This site on nitrile hydratase subunit beta from Alphaproteobacteria poses a mixed chemical problem. Its largely helical surface sets leucines among glutamates, arginines and glutamines, so a binder must cover nonpolar side chains while accommodating charges of both signs.

Target sequence: MNTANPQLEGLYLAVAAINRLLVEKGVLSHEEIQGALQAAERTVLADDKPLAVSTSHQKAIAFPIRLLLLANEASEQGTKCCFEDLAREVGRRT

Starting antibody Fv: VH: QVQLQQSGPRLVRPSQTLSLTCAISGDSITSSSTIWSWIRQSPSRGLEWLGRTSYNNSWKNDYAVSVKSRITVNPDTSRNQFTLQLNSVTPEDTALYYCARPDDELSIFSEALDYWGQGTLVTVSS VL: QSALTQPASVSGSPGQSITISCTGTSSGVVRKYSLSWYQQHPDKAPKVLLYELDKRPSGVSSRFSGSKSGNTASLTISGLQAEDQADYHCSSYRIMKGIVFGGGTKLTVL

Modelled complex:
Amino acid sequence: MNTANPQLEGLYLAVAAINRLLVEKGVLSHEEIQGALQAAERTVLADDKPLAVSTSHQKAIAFPIRLLLLANEASEQGTKCCFEDLAREVGRRT
Amino acid sequence: QVQLQQSGPRLVRPSQTLSLTCAISGDSITSSSTIWSWIRQSPSRGLEWLGRTSYNNSWKNDYAVSVKSRITVNPDTSRNQFTLQLNSVTPEDTALYYCARPDDELSIFSEALDYWGQGTLVTVSS
Amino acid sequence: QSALTQPASVSGSPGQSITISCTGTSSGVVRKYSLSWYQQHPDKAPKVLLYELDKRPSGVSSRFSGSKSGNTASLTISGLQAEDQADYHCSSYRIMKGIVFGGGTKLTVL
Repeated sequence: MNTANPQLEGLYLAVAAINRLLVEKGVLSHEEIQGALQAAERTVLADDKPLAVSTSHQKAIAFPIRLLLLANEASEQGTKCCFEDLAREVGRRT
Repeated sequence: QVQLQQSGPRLVRPSQTLSLTCAISGDSITSSSTIWSWIRQSPSRGLEWLGRTSYNNSWKNDYAVSVKSRITVNPDTSRNQFTLQLNSVTPEDTALYYCARPDDELSIFSEALDYWGQGTLVTVSS
Repeated sequence: QSALTQPASVSGSPGQSITISCTGTSSGVVRKYSLSWYQQHPDKAPKVLLYELDKRPSGVSSRFSGSKSGNTASLTISGLQAEDQADYHCSSYRIMKGIVFGGGTKLTVL
């Protein structure tokens, strides 16, 4: 997955960093972050949008949510991954 | 329907290279972004993931730490297959070898392997 | 050894429910999204029963269910049938580091 908007990539990285800090300070658990992101993913994929919304469009909206889901899982595993690697993992399924 | 058909020698001498092939039918190795994996199974070690090759605009390989210095997994898009090479084998490499891939729809988080080859029992002995 | 510990064997009678455990070792964590269960009959390749702890692929009976308590995942088989006699493996995916399998559990149906 390439990013045509570096500002959007920066936003992904900032949100992931904030999520890690919330876990480190004991404010949230990895499971709580996962649940919130899954709820967001379900909302994006919910089927009450106009008929013209394509599968490709839904996948594009879901991509940053799935990237953050994967980043949260990697953090819980203690696996050090750059966002490029995580983006490739999400992109190979989309 | 996707099928994975394995081939390769069943007897390998210690210190030689084990080489196995997994031919794919019913789909292209690149037609959907997915993962092509090798797993082995032995009574002493159970199921053991060895490595994978995956495609997303380019090929990337990931290998188990235990075999990383000896393993190579190569895709061959022209023959619609992928291969396992395991160098410098010992009797501990005797196992039933499988190629496998996940279902495209299951999960990127679990990498659950839903399609498996028939298995190839490889014996490493003098 | 394995980061995931399973009992070597379990048994049950037809119609009963049984549970197979999969516990992470001291440094391992059983996590919902990375945990899968496989069924393996003799001389056959493993087959996915559950992924993401409790999700069933199409075609898998609702008699198979998954749950987690602490660092232990459980596979529950209700209404046990003779054809459920097989080996059962749990697994955990480590993002980009591969799959770790439990040692496997042999289920005997009496």

All structures and mutation effects described here are computed predictions, not measurements. Numbering is sequential along each chain. Each round is compared with the parent sequence, the best design up to that point.

## Round 1: heavy-chain I35V+R52T

Heavy-chain I35 in CDR-H1 rests against target R92, while R52 in CDR-H2 forms a salt bridge with target E89. In our computational screen, I35V+R52T is predicted to weaken binding sharply and is dropped. No reliable pose emerges. Shortening both side chains may remove support around target E89 and R92, but their effects cannot be separated.

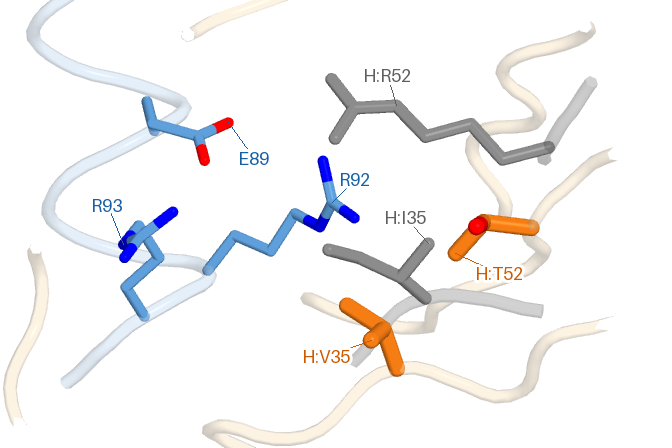
Heavy-chain I35V+R52T near target E89, R92 and R93, with old side chains gray, new ones orange and target residues blue. Throughout, dashed lines are the polar contacts of just the one model drawn; a bond that most other predictions lack is treated as absent in the text.

## Round 2: heavy-chain I108Q

Heavy-chain I108 in CDR-H3 contacts target L70 and R93. I108Q is likely a major setback and is discarded. The complex cannot be placed with confidence, but a polar amide plausibly suits the target leucine poorly.

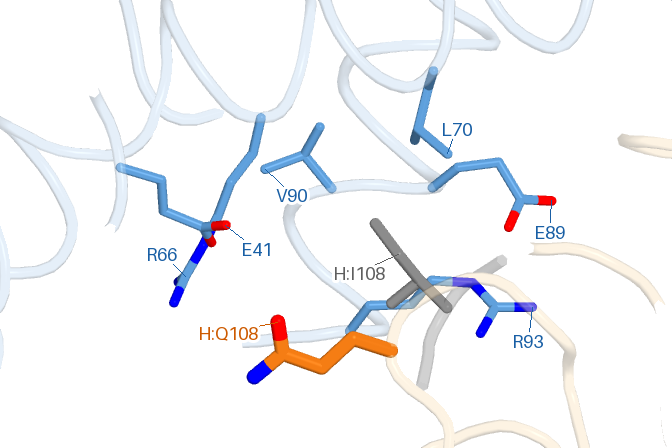
Heavy-chain I108Q near target R66, L70, V90 and R93.

## Round 3: heavy-chain E111Y + light-chain I95L

Heavy-chain E111 in CDR-H3 lies near the like charge of target E89. Light-chain I95 in CDR-L3 contacts target L70, E73 and A74, and its backbone hydrogen-bonds to Q77. Predicted binding for E111Y+I95L seems far weaker than for the parent sequence, which stays. Without a dependable pose, contacts cannot explain the loss.

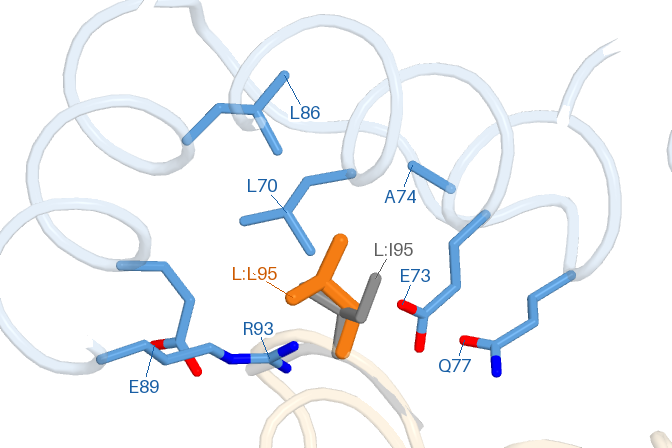
Light-chain I95L near target L70, E73, A74 and Q77.

## Round 4: light-chain Y93G+R94K

In CDR-L3, the backbone of light-chain Y93 hydrogen-bonds to target Q77, which R94 only grazes. As for Y93G+R94K, the binder ends up with much worse predicted binding, and the pair is dropped. The pose is uncertain. Glycine might loosen the loop, although neither mutation is tested alone.

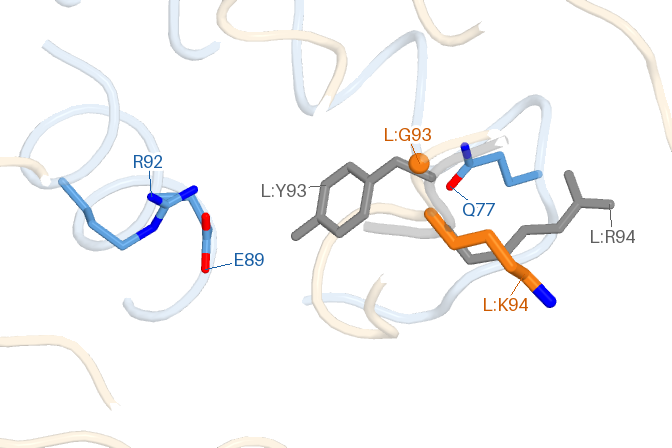
Light-chain Y93G+R94K near target Q77, E89 and R92.

## Round 5: heavy-chain D103P+S107T

In CDR-H3, heavy-chain D103 has no consistent target contact, and S107 brushes target R93. In this binder, D103P+S107T is not expected to alter binding and is not kept. The T107 backbone hydrogen-bonds to target R93, but heavy-chain F109 loses target L70, so gains and losses may cancel.

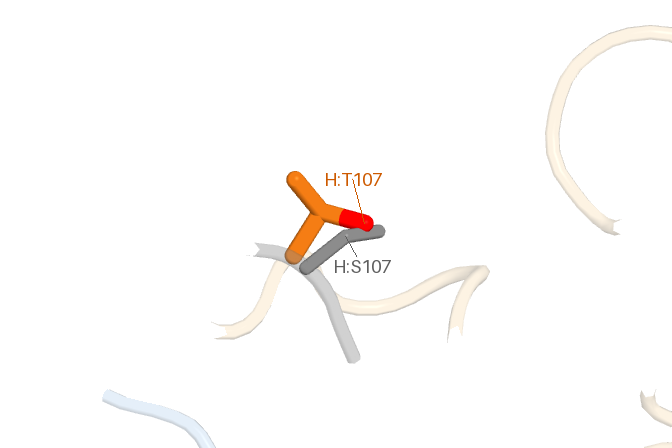
Heavy-chain S107T, with no target residue close enough to draw.

## Round 6: heavy-chain I108L

Heavy-chain I108 lies against target L70 and R93. The model says I108L strengthens the interface, and this variant becomes the parent sequence. L108 contacts target R66, L69 and L70, while heavy-chain L106 picks up target R93. Given the glutamine result, this position appears to favor a nonpolar side chain, with leucine's branching fitting the helix better than isoleucine's.

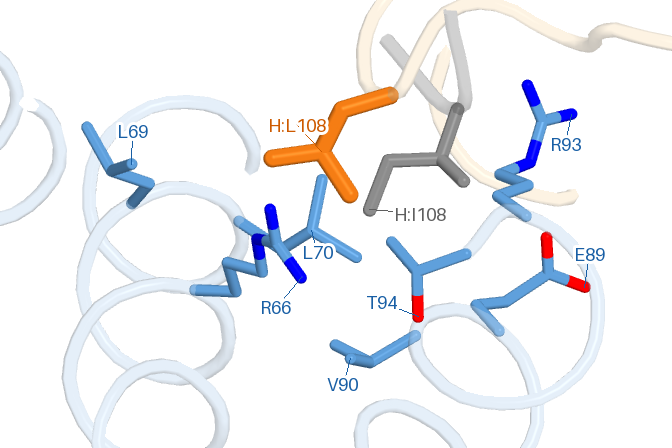
Heavy-chain I108L near target R66, L69, L70 and R93.

## Round 7: heavy-chain K60W+F109H

Heavy-chain K60 in CDR-H2 touches the similarly charged target R88, and F109 in CDR-H3 covers target Q34, L69, L70 and E73. K60W+F109H is predicted to leave binding about unchanged and is not adopted. W60 still contacts target R88. H109 keeps target L69 and hydrogen-bonds to Q34 and E73, perhaps offsetting reduced nonpolar contact.

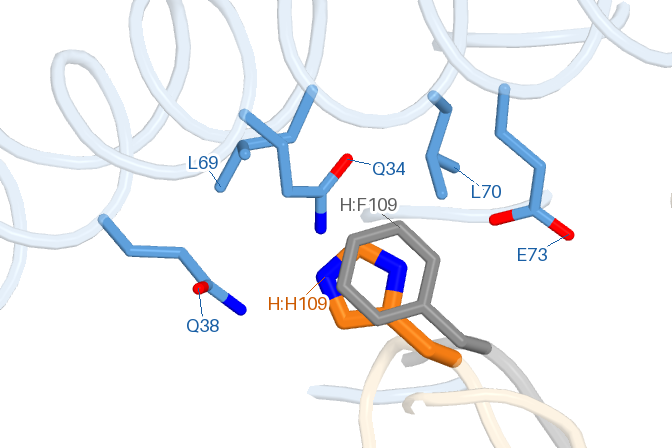
Heavy-chain F109H near target Q34, L69, L70 and E73.

## Round 8: heavy-chain R52N + light-chain Y33E

Heavy-chain R52 pairs with target E89 but sits near positive R92 and R93. Light-chain Y33 in CDR-L1 contacts target Q34 and hydrogen-bonds to Q38. R52N+Y33E is likely a wash, so the parent sequence stands. N52 only skims target R92, and E33 hydrogen-bonds to target Q34. Reduced repulsion may compensate for the lost salt bridge.

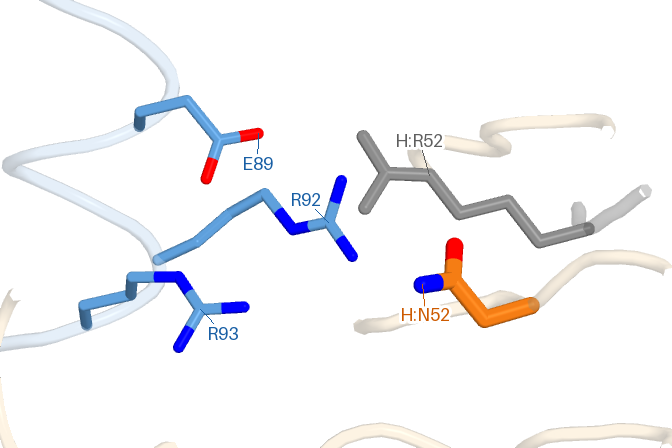
Heavy-chain R52N near target E89, R92 and R93.

## Round 9: heavy-chain D104A

Heavy-chain D104 in CDR-H3 makes no lasting target contact. Predicted binding for D104A seems level with the parent sequence, which is retained. Alanine also stays clear of the target, consistent with a position outside the interface.

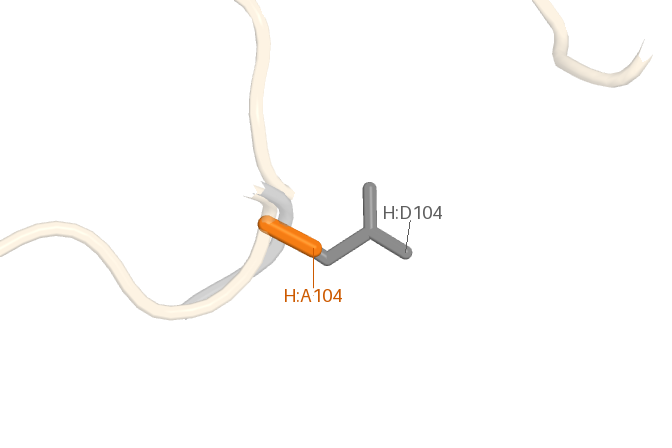
Heavy-chain D104A, with no target residue near enough to show.

## Round 10: heavy-chain R52H+N56E

In CDR-H2, heavy-chain R52 bridges to target E89, and N56 lightly touches target R88 and R92. With R52H+N56E, the binder ends up with worse predicted binding, and the pair is discarded. H52 has no stable contact, E56 lies against target R88, G91 and R92, and heavy-chain S54 loses its hold on target R92. This rearrangement may contribute, since losing the salt bridge is tolerated in round 8.

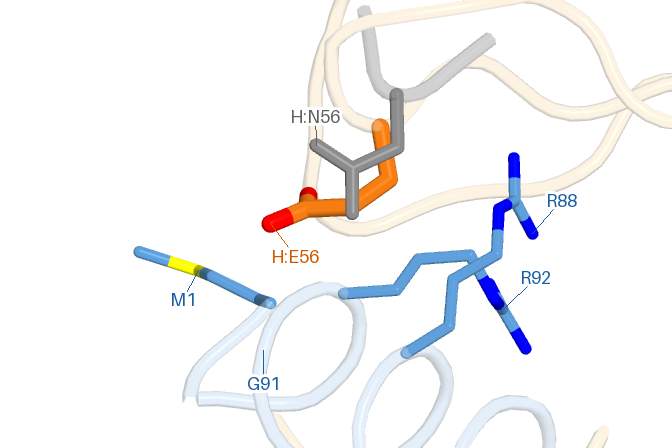
Heavy-chain N56E near target R88, G91 and R92.

## Round 11: light-chain V29K+R31S

In CDR-L1, light-chain V29 has no regular contact, while R31 forms salt bridges with target E73 and E76. In this binder, V29K+R31S boosts predicted binding, and both mutations enter the parent sequence. K29 grazes target E76 and Q77. S31 hydrogen-bonds to target E73, and light-chain S34 gains hydrogen bonds to target E73 and Q77. These short polar contacts may suit the helix better than salt bridges from a long, flexible arginine.

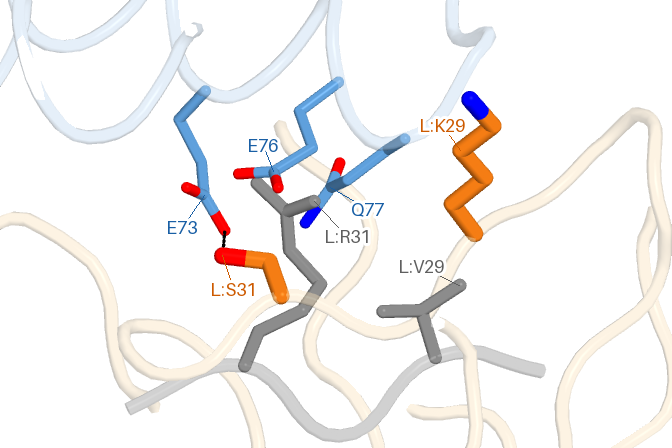
Light-chain V29K+R31S near target E73, E76 and Q77.

## Round 12: light-chain K29V

Light-chain K29, at the margin of target E76 and Q77, reverts to valine. The model says K29V leaves the interface about as strong, and K29 stays. V29 touches target E76, while light-chain S34 loses its bond to target Q77. Because this variant isolates R31S, serine probably accounts for the preceding gain.

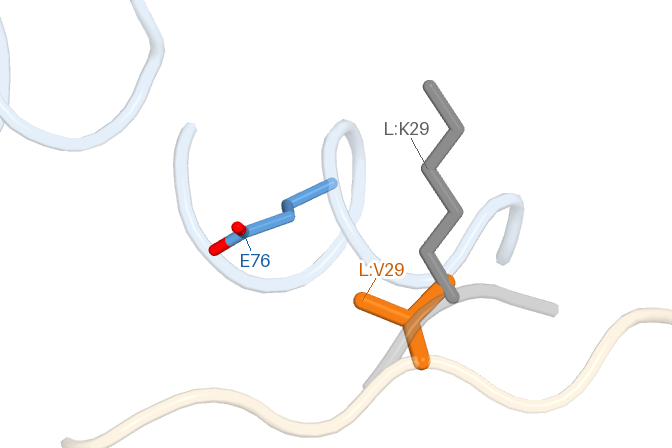
Light-chain K29V beside target E76.

## Round 13: light-chain S27Q

Light-chain S27 in CDR-L1 makes glancing contact with target Q77 and G78. In our screen, S27Q is predicted to leave binding essentially unchanged and is not kept. Glutamine finds no steady partner, suggesting a peripheral position.

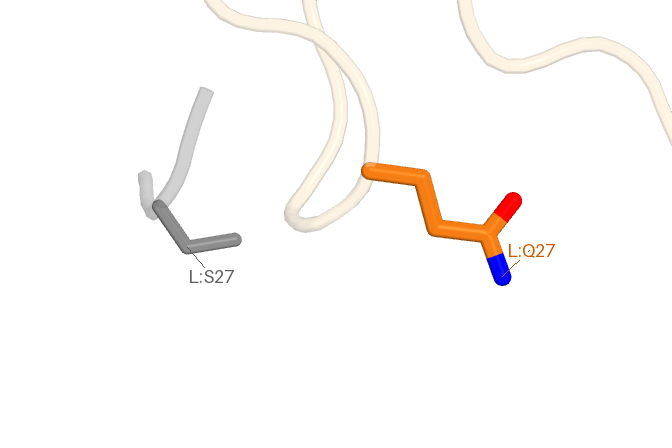
Light-chain S27Q, with the old binder laid onto the new pose and no target residue close enough to draw.

## Round 14: heavy-chain F109H + light-chain V30H

Heavy-chain F109 covers target Q34, L69, L70 and E73, while light-chain V30 in CDR-L1 just reaches target E76. F109H+V30H is likely a wash and is set aside. Light-chain H30 makes no persistent contact. H109 loses target L70 and Q34 but keeps L69 and hydrogen-bonds to E73, again suggesting an even trade.

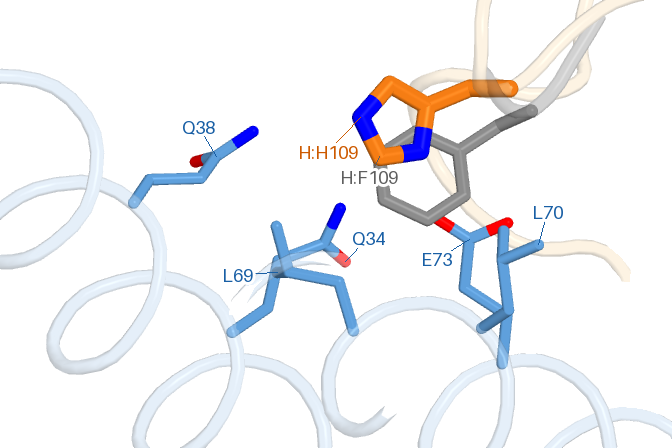
Heavy-chain F109H beside target Q34, L69, L70 and E73.

## Round 15: heavy-chain F109Y

This mutation adds a hydroxyl to the heavy-chain ring facing target Q34, L69, L70 and E73. Computed binding for F109Y seems level with the parent sequence, which keeps phenylalanine. Tyrosine preserves those contacts and hydrogen-bonds to target Q34, which may only repay the cost of taking the hydroxyl out of water.

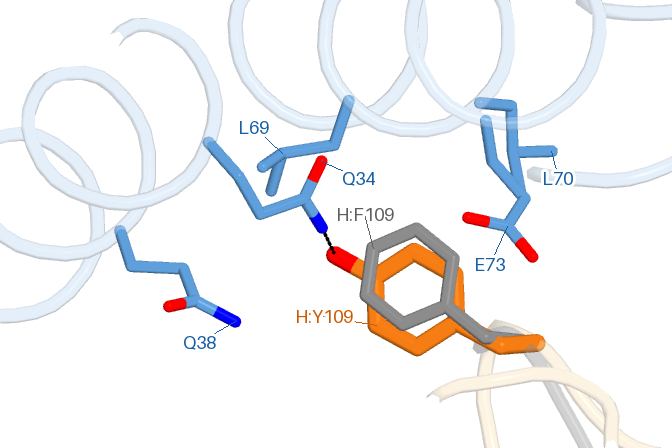
Heavy-chain F109Y near target Q34, L69, L70 and E73.

## Round 16: light-chain Y93F+M96K

In CDR-L3, light-chain Y93 hydrogen-bonds to target E89 and R93, and M96 rests on target D85 and E89. As for Y93F+M96K, the binder ends up with far better predicted binding and becomes the parent sequence. F93 lies against target E89 and R93 and retains its backbone bond to Q77. K96 forms a salt bridge with target D85. Both charge pairing and removal of a confined hydroxyl could help, but neither mutation is isolated.

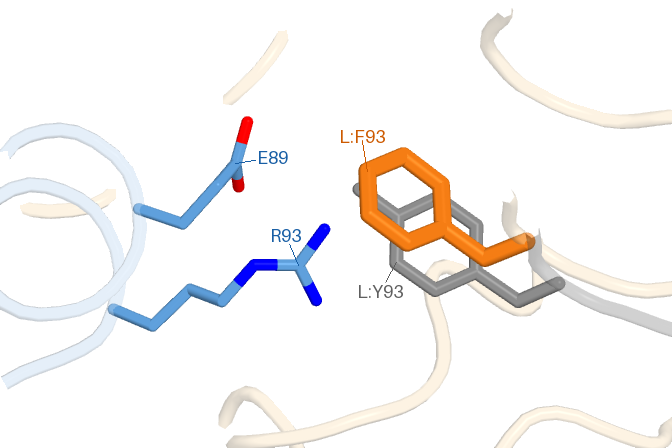
Light-chain Y93F near target E89 and R93.

## Round 17: light-chain S31R+Y33S

Light-chain S31 hydrogen-bonds to target E73 and Q77, while Y33 lies against target Q34 and E73. In this binder, S31R+Y33S greatly reduces predicted binding and is rejected. R31 regains salt bridges with target E73 and E76, but S33 scarcely reaches the target. The backbones of light-chain K29 and S34 lose their bonds to target Q77 and E73, respectively. Added bulk and a missing ring may together unseat CDR-L1.

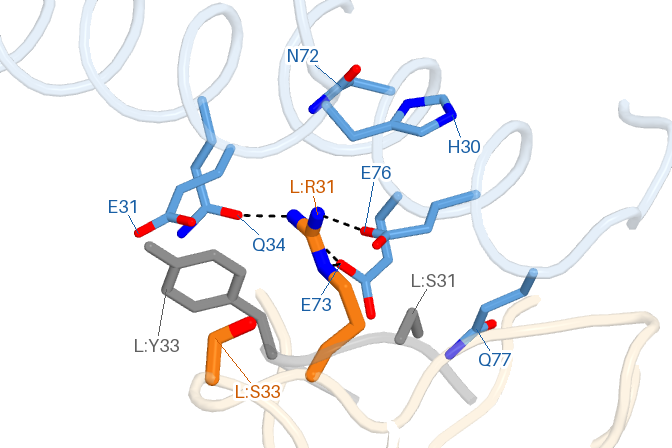
Light-chain S31R+Y33S near target Q34, E73, E76 and Q77.

## What the predictions favor

The best design carries heavy-chain I108L and light-chain V29K+R31S+Y93F+M96K. Its interface is confidently modelled, and it is predicted to bind far better than the start.

Final sequence: VH: QVQLQQSGPRLVRPSQTLSLTCAISGDSITSSSTIWSWIRQSPSRGLEWLGRTSYNNSWKNDYAVSVKSRITVNPDTSRNQFTLQLNSVTPEDTALYYCARPDDELSLFSEALDYWGQGTLVTVSS VL: QSALTQPASVSGSPGQSITISCTGTSSGKVSKYSLSWYQQHPDKAPKVLLYELDKRPSGVSSRFSGSKSGNTASLTISGLQAEDQADYHCSSFRIKKGIVFGGGTKLTVL

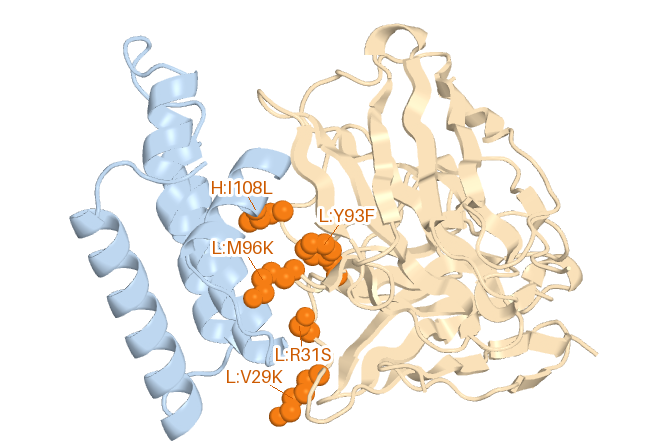
The final complex, with the target pale blue, the binder pale orange and side chains that differ from the start as orange spheres.

Over target L69 and L70, the predictions favor leucine at heavy-chain 108 beside a ring at 109, where phenylalanine, tyrosine and, in paired mutations, histidine fare alike. Along target E73, E76 and Q77, they favor a small hydrogen-bonding serine at light-chain 31 over arginine, despite the acidic surface. Around target D85, E89 and R93, they favor light-chain F93 and K96 together, a nonpolar ring and a positive charge. Heavy-chain 103 and 104 and light-chain 27, 29 and 30 tolerate the substitutions tried.

The clearest thing to avoid is polar glutamine at heavy-chain 108. Evidence from pairs also argues for keeping heavy-chain I35, R52 and N56 around target E89 to R92, heavy-chain E111, light-chain I95, and the rings at light-chain 33 and 93. Individual blame there is unresolved, and heavy-chain R52N with light-chain Y33E is tolerated. Overall, the predictions appear to reward close fit more consistently than additional salt bridges.